The sulfur carrier protein ThiS from Bacillales posed a mixed chemical problem. Its site combined nonpolar strand side chains, scattered charges and a glycine-rich tail that offered little but backbone to hold.

Target sequence: MVVVLNGKKVELADDVQNVRALLASYQLQEKIVVVEQNGEIIDRSRYEEAPIMDGDRIEIVHFVGGG

Starting antibody Fv: VH: QVQLVQSGAEVKKPGSSVKVSCKASGGSSRIYFMHWVRQAPGQGLEYLGYILVVLGDPNYNEKFKGRVTITADKSTSTAYMELSSLRSEDTAVYYCARGVERIGLEPEYYWGQGTMVTVSS VL: DVVMTQSPLSLPVTLGQPASISCRSSQSLVDSAGDTYLYWFQQRPGQSPRRLIYKASNRDSGVPDRFSGSGSGTDFTLKISRVEAEDVGVYYCMQALQMPWTFGQGTKLEIK

A model of the two together, with the target as the first chain:
Amino acid sequence: MVVVLNGKKVELADDVQNVRALLASYQLQEKIVVVEQNGEIIDRSRYEEAPIMDGDRIEIVHFVGGG
Amino acid sequence: QVQLVQSGAEVKKPGSSVKVSCKASGGSSRIYFMHWVRQAPGQGLEYLGYILVVLGDPNYNEKFKGRVTITADKSTSTAYMELSSLRSEDTAVYYCARGVERIGLEPEYYWGQGTMVTVSS
Amino acid sequence: DVVMTQSPLSLPVTLGQPASISCRSSQSLVDSAGDTYLYWFQQRPGQSPRRLIYKASNRDSGVPDRFSGSGSGTDFTLKISRVEAEDVGVYYCMQALQMPWTFGQGTKLEIK
Repeated sequence: MVVVLNGKKVELADDVQNVRALLASYQLQEKIVVVEQNGEIIDRSRYEEAPIMDGDRIEIVHFVGGG
Repeated sequence: QVQLVQSGAEVKKPGSSVKVSCKASGGSSRIYFMHWVRQAPGQGLEYLGYILVVLGDPNYNEKFKGRVTITADKSTSTAYMELSSLRSEDTAVYYCARGVERIGLEPEYYWGQGTMVTVSS
Repeated sequence: DVVMTQSPLSLPVTLGQPASISCRSSQSLVDSAGDTYLYWFQQRPGQSPRRLIYKASNRDSGVPDRFSGSGSGTDFTLKISRVEAEDVGVYYCMQALQMPWTFGQGTKLEIK
């Protein structure tokens, strides 16, 4: 599927089905991040519940620094 | 391009409080971290803490716990740092800085012009 | 707190010559993902700090290529291949591995 990630079109692997999987695919699962999906901030507790759909607009902003 | 404009210089007495503002203008992103750093005259840099502006979620340097409060008003794109129980050693230039990293983009870092806070009796 | 130690603290340099600044941390700055949380800042006289290098070796946008960062673990170096008059100022290293972020003492670069 194709999404707009940080303003750029990106083709995602078939197993990237939710926000948690998307973060893991970029090695961000243990970093401090903010995820916005289609204008909505996705709370960390909802990462496994938030499905990724073709054409989604996603912003991933991560904190400069370690965990 | 982002600009950070801070409130003007302040002269304060020991035991009082100061609240420094930092307004972001320009740029389209509403998701960013605002950091606060200070520099005593002739000294190096010291970190105070940050706030995730979109959520209003602060994190503080433990050295200043109980004296520093960092807040934000996302409707005005303004962050605030309040330091209470001021001492003469709190005399410094206080800076705000905005930093963000996004996958596929170059990281951005912008600094405010600084706010001189002088604590004297 | 992670202690950051810079040397030298004062660095007079002839125009056009190289300069080198050392920074040492009291513990490794590498996280579990292999990222190194070491940053270099420049503060020109009377100005706010400016970030030059992020994650040990990456130049920020608009930073001239005469600046380079290197090192790993606890031992880091900022190099300027040919010093120009505009490079006068104080240079700081900073660790961002863990809170609170901490800075080195600063290195004052001057043209002699």

All structures and outcomes here were computed, and none rested on measured affinity. Residues were numbered sequentially along each chain, not by an antibody scheme.

## Mutant 1: A shorter acid

Heavy-chain Glu101Asp shortened a CDR-H3 residue that paired backbones with target His62 and lay against Val64. Predicted binding was essentially unchanged. Aspartate kept the backbone bond and exchanged Val64 for packing and another hydrogen bond with His62, apparently an even trade. The starting design remained the baseline.

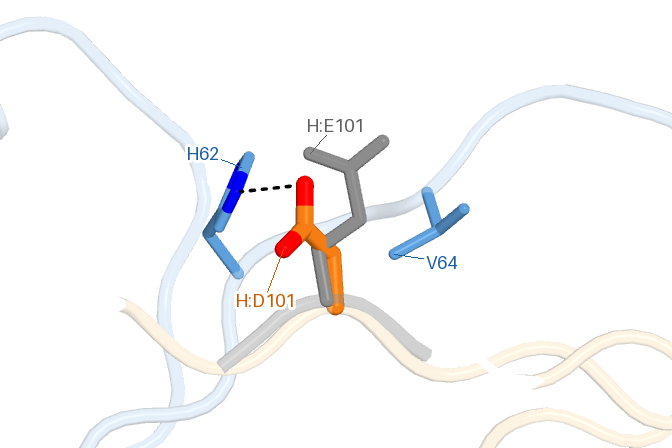
Heavy-chain Glu101Asp beside target His62 and Val64, with the old side chain gray, the new one orange and target residues blue. Each close-up shows one of several predicted models, with close polar atoms joined by dashes; the text goes by what most predictions agree on, which may be fewer bonds.

## Mutant 2: An amide and two aromatics

Heavy-chain Ile103Asn came with light-chain Ser32Tyr and Ala33Trp in CDR-L1. The isoleucine had packed against target Tyr26 and Leu28 while its backbone bonded to Asn6; the serine had no steady partner, and the alanine grazed target Lys31. The mutant was less likely to bind, by the model, and was dropped. It could not be placed reliably, leaving lost nonpolar packing and aromatic crowding as guesses.

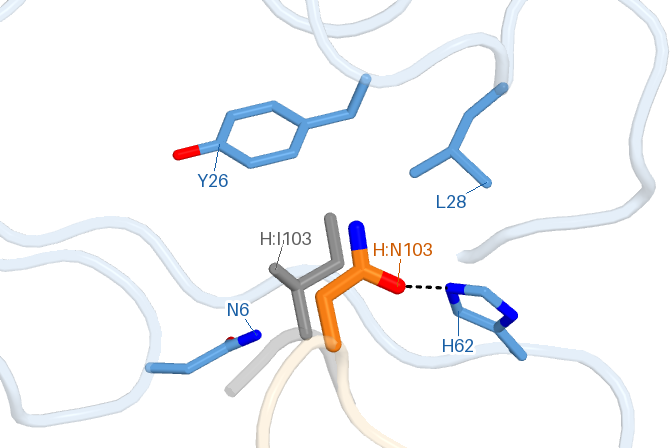
Heavy-chain Ile103Asn with target Asn6, Tyr26, Leu28 and His62.

## Mutant 3: Tyrosines near the tail

Heavy-chain Glu101Gln, at the contact with target His62 and Val64, joined light-chain Tyr37Thr and Tyr39Glu. The first tyrosine had touched target Lys31 and Gly65, the second Val64. Modelled binding held level, so the baseline stood. Glutamine kept the backbone pairing and threonine lost contact, while glutamate reached target Gly65 and the Gly66 backbone, perhaps compensating.

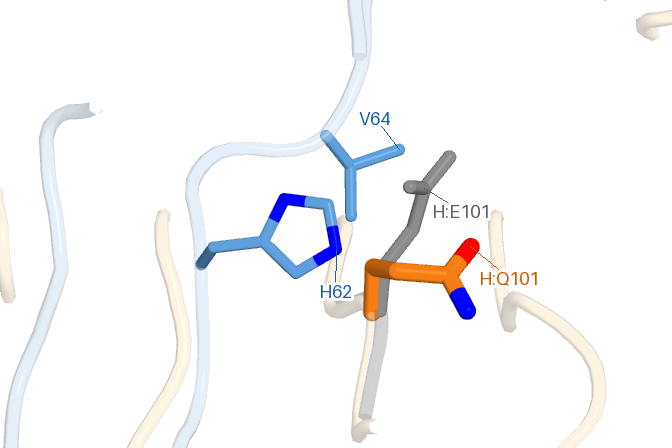
Heavy-chain Glu101Gln near target His62 and Val64.

## Mutant 4: An amide for glycine

Heavy-chain Gly104Asn added a side chain where the CDR-H3 backbone bonded to target Lys8. The model found binding about as likely as before, and the edit was not kept. That bond survived, but the amide found no new partner, and heavy-chain Val54 slipped off target Ile41.

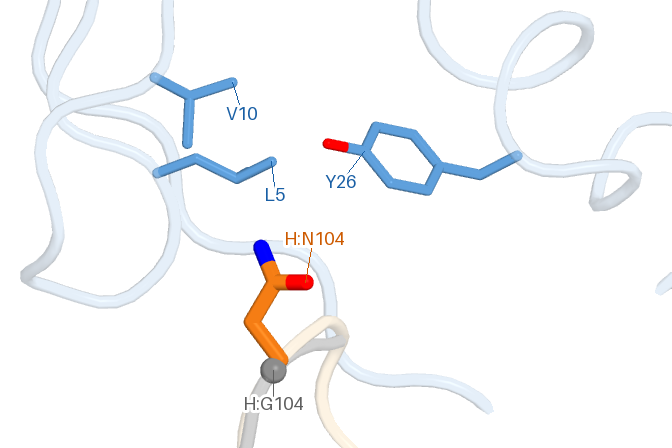
Heavy-chain Gly104Asn with target Leu5, Val10 and Tyr26.

## Mutant 5: Neutralizing two charges

Heavy-chain Glu101Asn and Arg102Leu accompanied light-chain Ala96Thr in CDR-L3. The glutamate and alanine had paired backbones with target His62 and Gly66, respectively; the arginine had lain along target Asn6 and Val61, forming a salt bridge with Glu59. Together the edits were predicted to diminish binding and were discarded. No dependable complex emerged to show why.

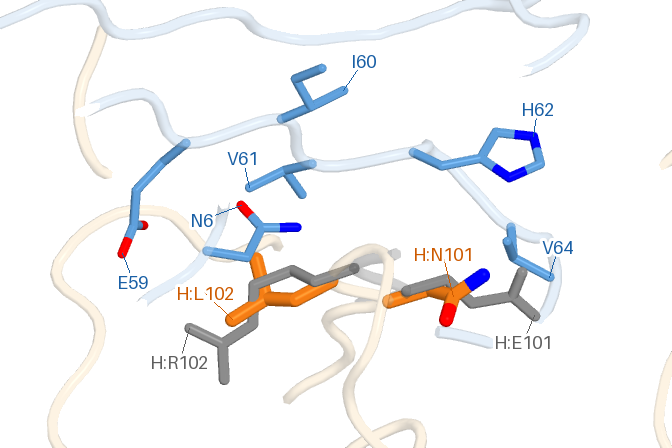
Heavy-chain Glu101Asn and Arg102Leu with target Asn6, Glu59 through His62, and Val64.

## Mutant 6: Exchanging hydrophobic shapes

Heavy-chain Tyr50Leu and Leu55Ile in CDR-H2 were combined with Leu105Phe in CDR-H3. The tyrosine had rested on target Phe63; the first leucine brushed Ile41, the second Asn6 and Lys8. Predicted binding scarcely moved, leaving the baseline in place. The Phe63 contact persisted and both glancing contacts became firmer, suggesting that extra packing there was worth little.

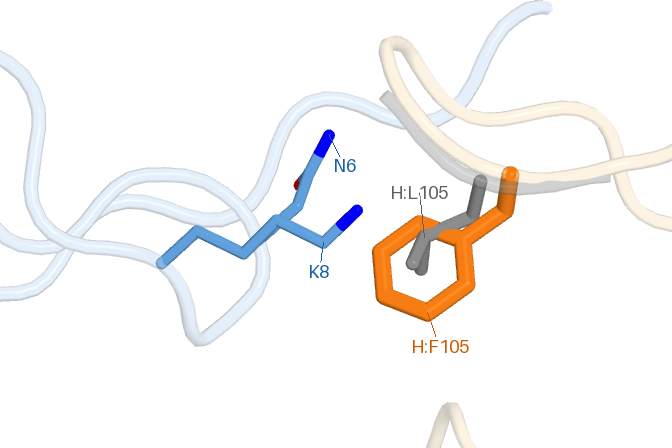
Heavy-chain Leu105Phe beside target Asn6 and Lys8.

## Mutant 7: Leucine and tyrosine along the strand

Heavy-chain Glu101Leu and Arg102Tyr replaced the pair contacting target Asn6, Glu59, Val61, His62 and Val64, while light-chain Tyr39Ser removed a ring from beside Val64. By the model, this mutant was less likely to bind, and it was set aside. Leucine preserved the glutamate's contacts, but the new tyrosine only skimmed the target, without a salt bridge, and serine had no steady contact. Light-chain Tyr37 also left target Gly65. The combined losses probably mattered.

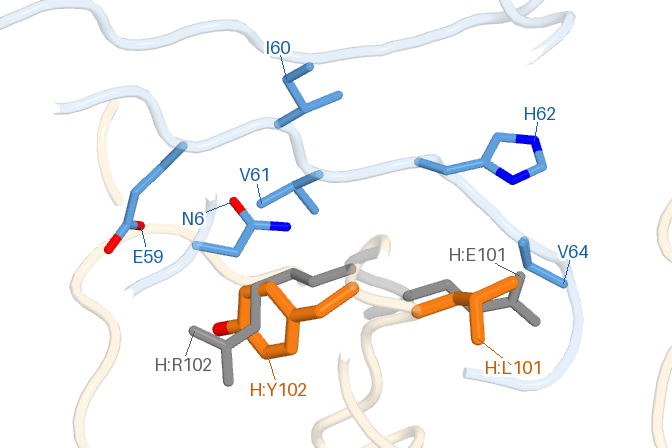
Heavy-chain Glu101Leu and Arg102Tyr with target Asn6, Glu59 through His62, and Val64.

## Mutant 8: Methionine and two polar groups

Heavy-chain Val100Met came with light-chain Tyr39Gln and Leu97Ser. The old residues had touched target Val61, Val64 and, faintly, Gly66 and Gly67, respectively. Binding was predicted to stay much the same, and none was retained. Methionine still covered Val61, glutamine only grazed Val64, and serine remained peripheral. A new hydrogen bond from heavy-chain Glu101 to target His62 may have offset the lost packing.

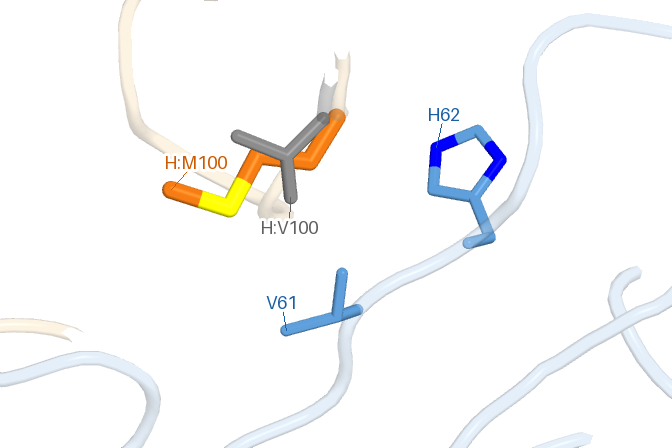
Heavy-chain Val100Met near target Val61 and His62.

## Mutant 9: Valine and glutamine in CDR-H3

Heavy-chain Ile103Val trimmed the residue against target Tyr26 and Leu28. Heavy-chain Leu105Gln and light-chain Leu97Ile altered loose contacts with target Asn6 and Lys8 and with the tail, respectively. The mutant was about as likely to bind as the baseline, by the model, and did not replace it. Valine packed against target Tyr26 and Ile60, glutamine bonded to the Asn6 backbone, and isoleucine stayed marginal. With heavy-chain Val54 leaving target Ile41, gains and losses seemed to cancel.

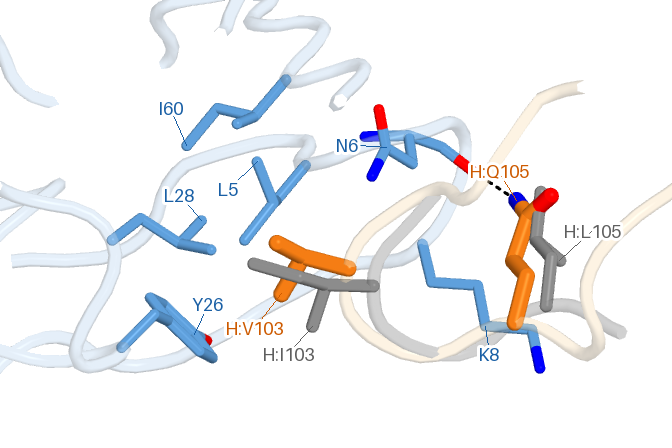
Heavy-chain Ile103Val and Leu105Gln among target Asn6, Lys8, Tyr26, Leu28 and Ile60.

## Mutant 10: Valine and leucine in CDR-H3

Heavy-chain Ile103Val and light-chain Leu97Ile returned, now with heavy-chain Gly104Leu, where glycine had offered only a backbone bond to target Lys8. This combination was predicted to boost binding and became the baseline.

Leucine lay against target Leu5, Lys8 and Tyr26, and valine paired backbones with Ile60. Light-chain Tyr37 and Tyr39 gained contacts with target Val64, although heavy-chain Arg102 lost its salt bridge. Since the two shared edits had brought no gain in mutant 9, nor asparagine in mutant 4, leucine covering a nonpolar patch was the likeliest explanation, though it was never tested alone.

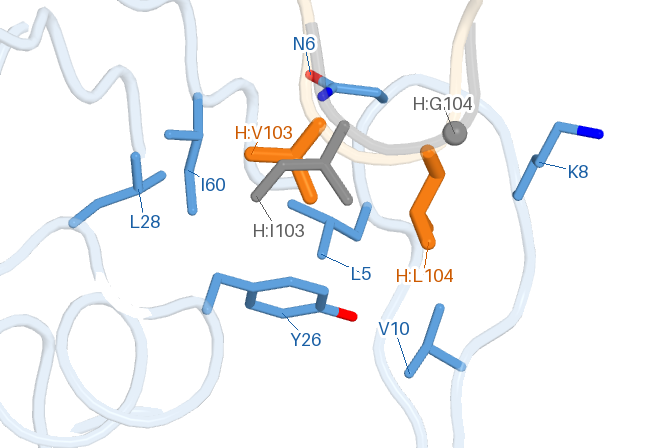
Heavy-chain Ile103Val and Gly104Leu among target Leu5, Asn6, Lys8, Tyr26 and Ile60.

## Mutant 11: A hydroxyl near lysine

Light-chain Ala33Ser modified a residue that grazed target Lys31. The model registered no appreciable change in binding, so alanine stayed. Serine hydrogen-bonded to the lysine, perhaps redundantly, because light-chain Asp31, Asp35 and Tyr37 already engaged it.

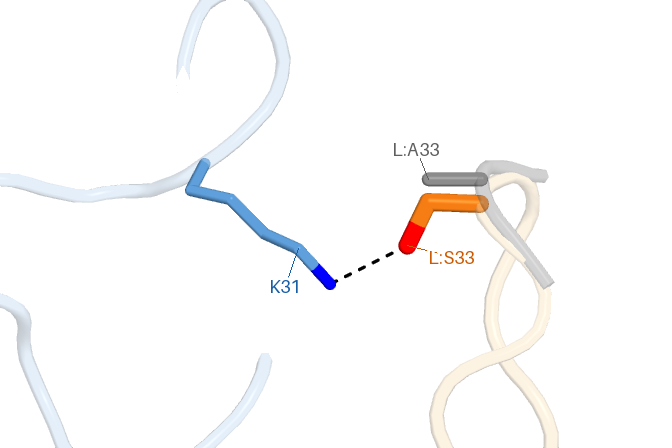
Light-chain Ala33Ser beside target Lys31.

## Mutant 12: The base of CDR-H3

Heavy-chain Gly99Thr replaced a residue with no lasting target contact. This single edit made the antibody more likely to bind, by the model, and entered the baseline. Threonine packed against target Val64; its branched side chain may also have restrained the loop.

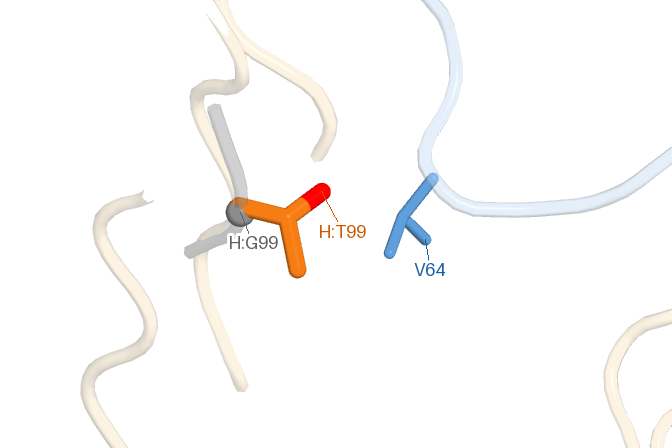
Heavy-chain Gly99Thr beside target Val64.

## Mutant 13: The hydroxyl revisited

Light-chain Ala33Ser was repeated on the new baseline, where alanine still just reached target Lys31. Predicted binding again stayed level, and the edit was left out. The same hydrogen bond formed, plausibly earning little more than the bonds to water it replaced.

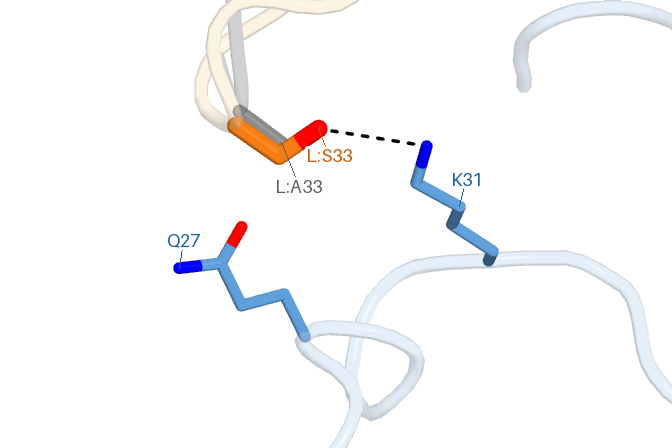
Light-chain Ala33Ser with target Gln27 and Lys31.

## Mutant 14: Around the target's phenylalanine

Heavy-chain Phe33Tyr in CDR-H1 and Glu101Asp joined light-chain Trp101Met in CDR-L3. The phenylalanine had touched target Phe63, the glutamate His62 and Val64, and the tryptophan Phe63 through Gly65. A boost in binding was predicted, and all three edits were carried forward.

Tyrosine and methionine both met target Phe63, and aspartate held His62. Yet heavy-chain Thr99 and Arg102 lost their packing against target Val64 and Val61, so the contacts did not explain the gain. Aspartate alone had been neutral earlier, but no edit was isolated on this baseline.

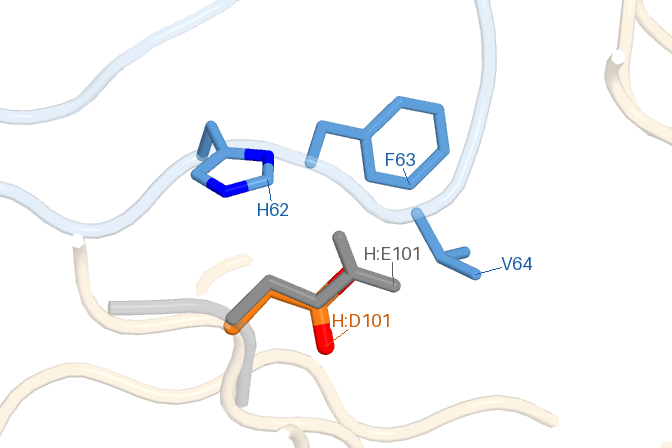
Heavy-chain Glu101Asp with target His62, Phe63 and Val64.

## Mutant 15: Redistributing bulk

Heavy-chain Ser29Tyr, Val103Phe and Leu105Gly were made together. The serine had brushed target Val61, the valine had engaged Asn6, Tyr26 and Ile60, and the leucine had covered Asn6 and Lys8. The edits were predicted to diminish binding sharply and were rejected.

Phenylalanine found nonpolar partners but lost both backbone hydrogen bonds, while tyrosine and glycine made no steady contact. Light-chain Tyr37 and Tyr39 released target Val64, although the salt bridge to target Glu59 returned. A bulky ring near a newly flexible glycine may have displaced the loop.

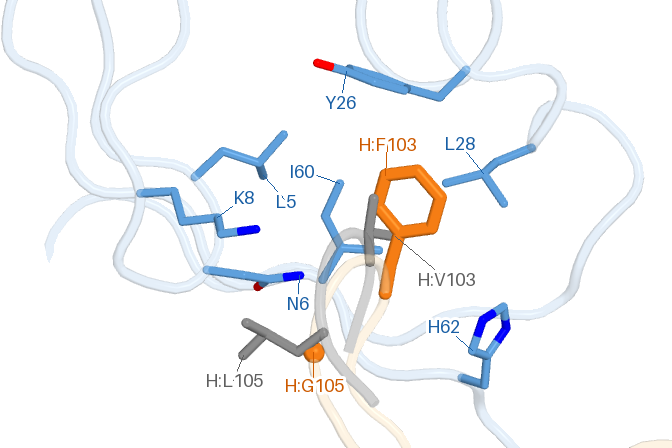
Heavy-chain Val103Phe and Leu105Gly among target Asn6, Lys8, Tyr26, Leu28 and Ile60.

## Mutant 16: Lysines in CDR-L1

Heavy-chain Leu52Met accompanied light-chain Asp31Lys and Ser32Lys. The leucine had touched target Val34, the aspartate had formed a salt bridge with target Lys31, and the serine had no regular partner. By the model, the mutant was far less likely to bind, and the baseline was kept.

Methionine retained Val34, but the first lysine turned to target Gly66 and the second merely brushed Glu30. Target Lys31 lost both that salt bridge and its bond to light-chain Tyr37, and heavy-chain contacts with target Ile41 and Phe63 thinned. Charge repulsion was a plausible cause.

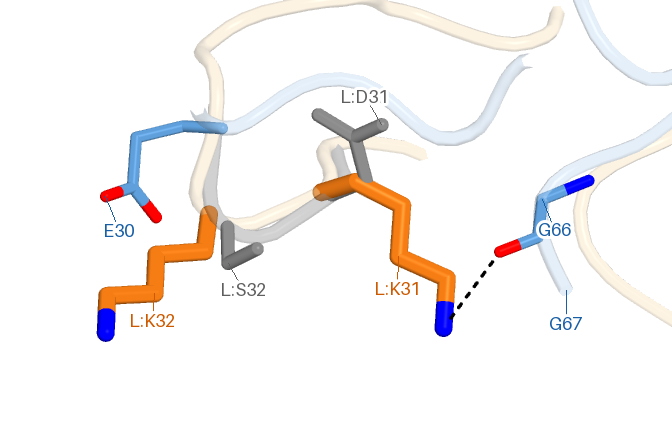
Light-chain Asp31Lys and Ser32Lys near target Glu30, Gly66 and Gly67, with the old binder laid onto the new pose.

## What the predictions favored

Mutant 14 was the best design, predicted to be far more likely to bind than the start, with moderate confidence in its interface. It carried heavy-chain Phe33Tyr, Gly99Thr, Glu101Asp, Ile103Val and Gly104Leu, plus light-chain Leu97Ile and Trp101Met.

Final sequence: VH: QVQLVQSGAEVKKPGSSVKVSCKASGGSSRIYYMHWVRQAPGQGLEYLGYILVVLGDPNYNEKFKGRVTITADKSTSTAYMELSSLRSEDTAVYYCARTVDRVLLEPEYYWGQGTMVTVSS VL: DVVMTQSPLSLPVTLGQPASISCRSSQSLVDSAGDTYLYWFQQRPGQSPRRLIYKASNRDSGVPDRFSGSGSGTDFTLKISRVEAEDVGVYYCMQAIQMPMTFGQGTKLEIK

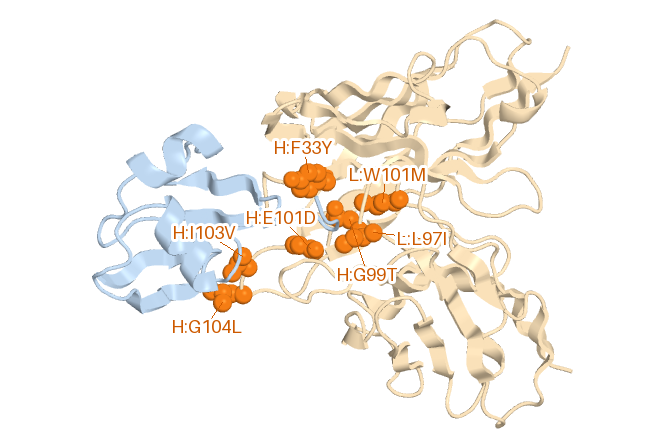
The whole final complex, with the target pale blue, the binder pale orange and side chains differing from the start as orange spheres.

The predictions favored a CDR-H3 that paired backbones with target Ile60 and His62 and presented aliphatic side chains, heavy-chain Val103 and Leu104, to target Leu5, Tyr26 and Ile60. Threonine was preferred to glycine at heavy-chain position 99, while position 101 tolerated glutamate, aspartate or glutamine. Heavy-chain Tyr33 and Tyr50 and light-chain Met101 surrounded target Phe63. Heavy-chain Arg30 and Ile31, never varied, met target Glu36 and its nonpolar neighbors. On the light chain, acids at positions 31 and 35 answered target Lys31, and tyrosines at 37 and 39 held the start of the tail.

Disfavored combinations included a polar or aromatic residue at heavy-chain position 103, replacement of heavy-chain Arg102, or positive charge near target Lys31, though none was tested alone. Extra peripheral hydrogen bonds counted for little; the model preferred nonpolar packing that left backbone pairing and the acids around the target's lysine intact.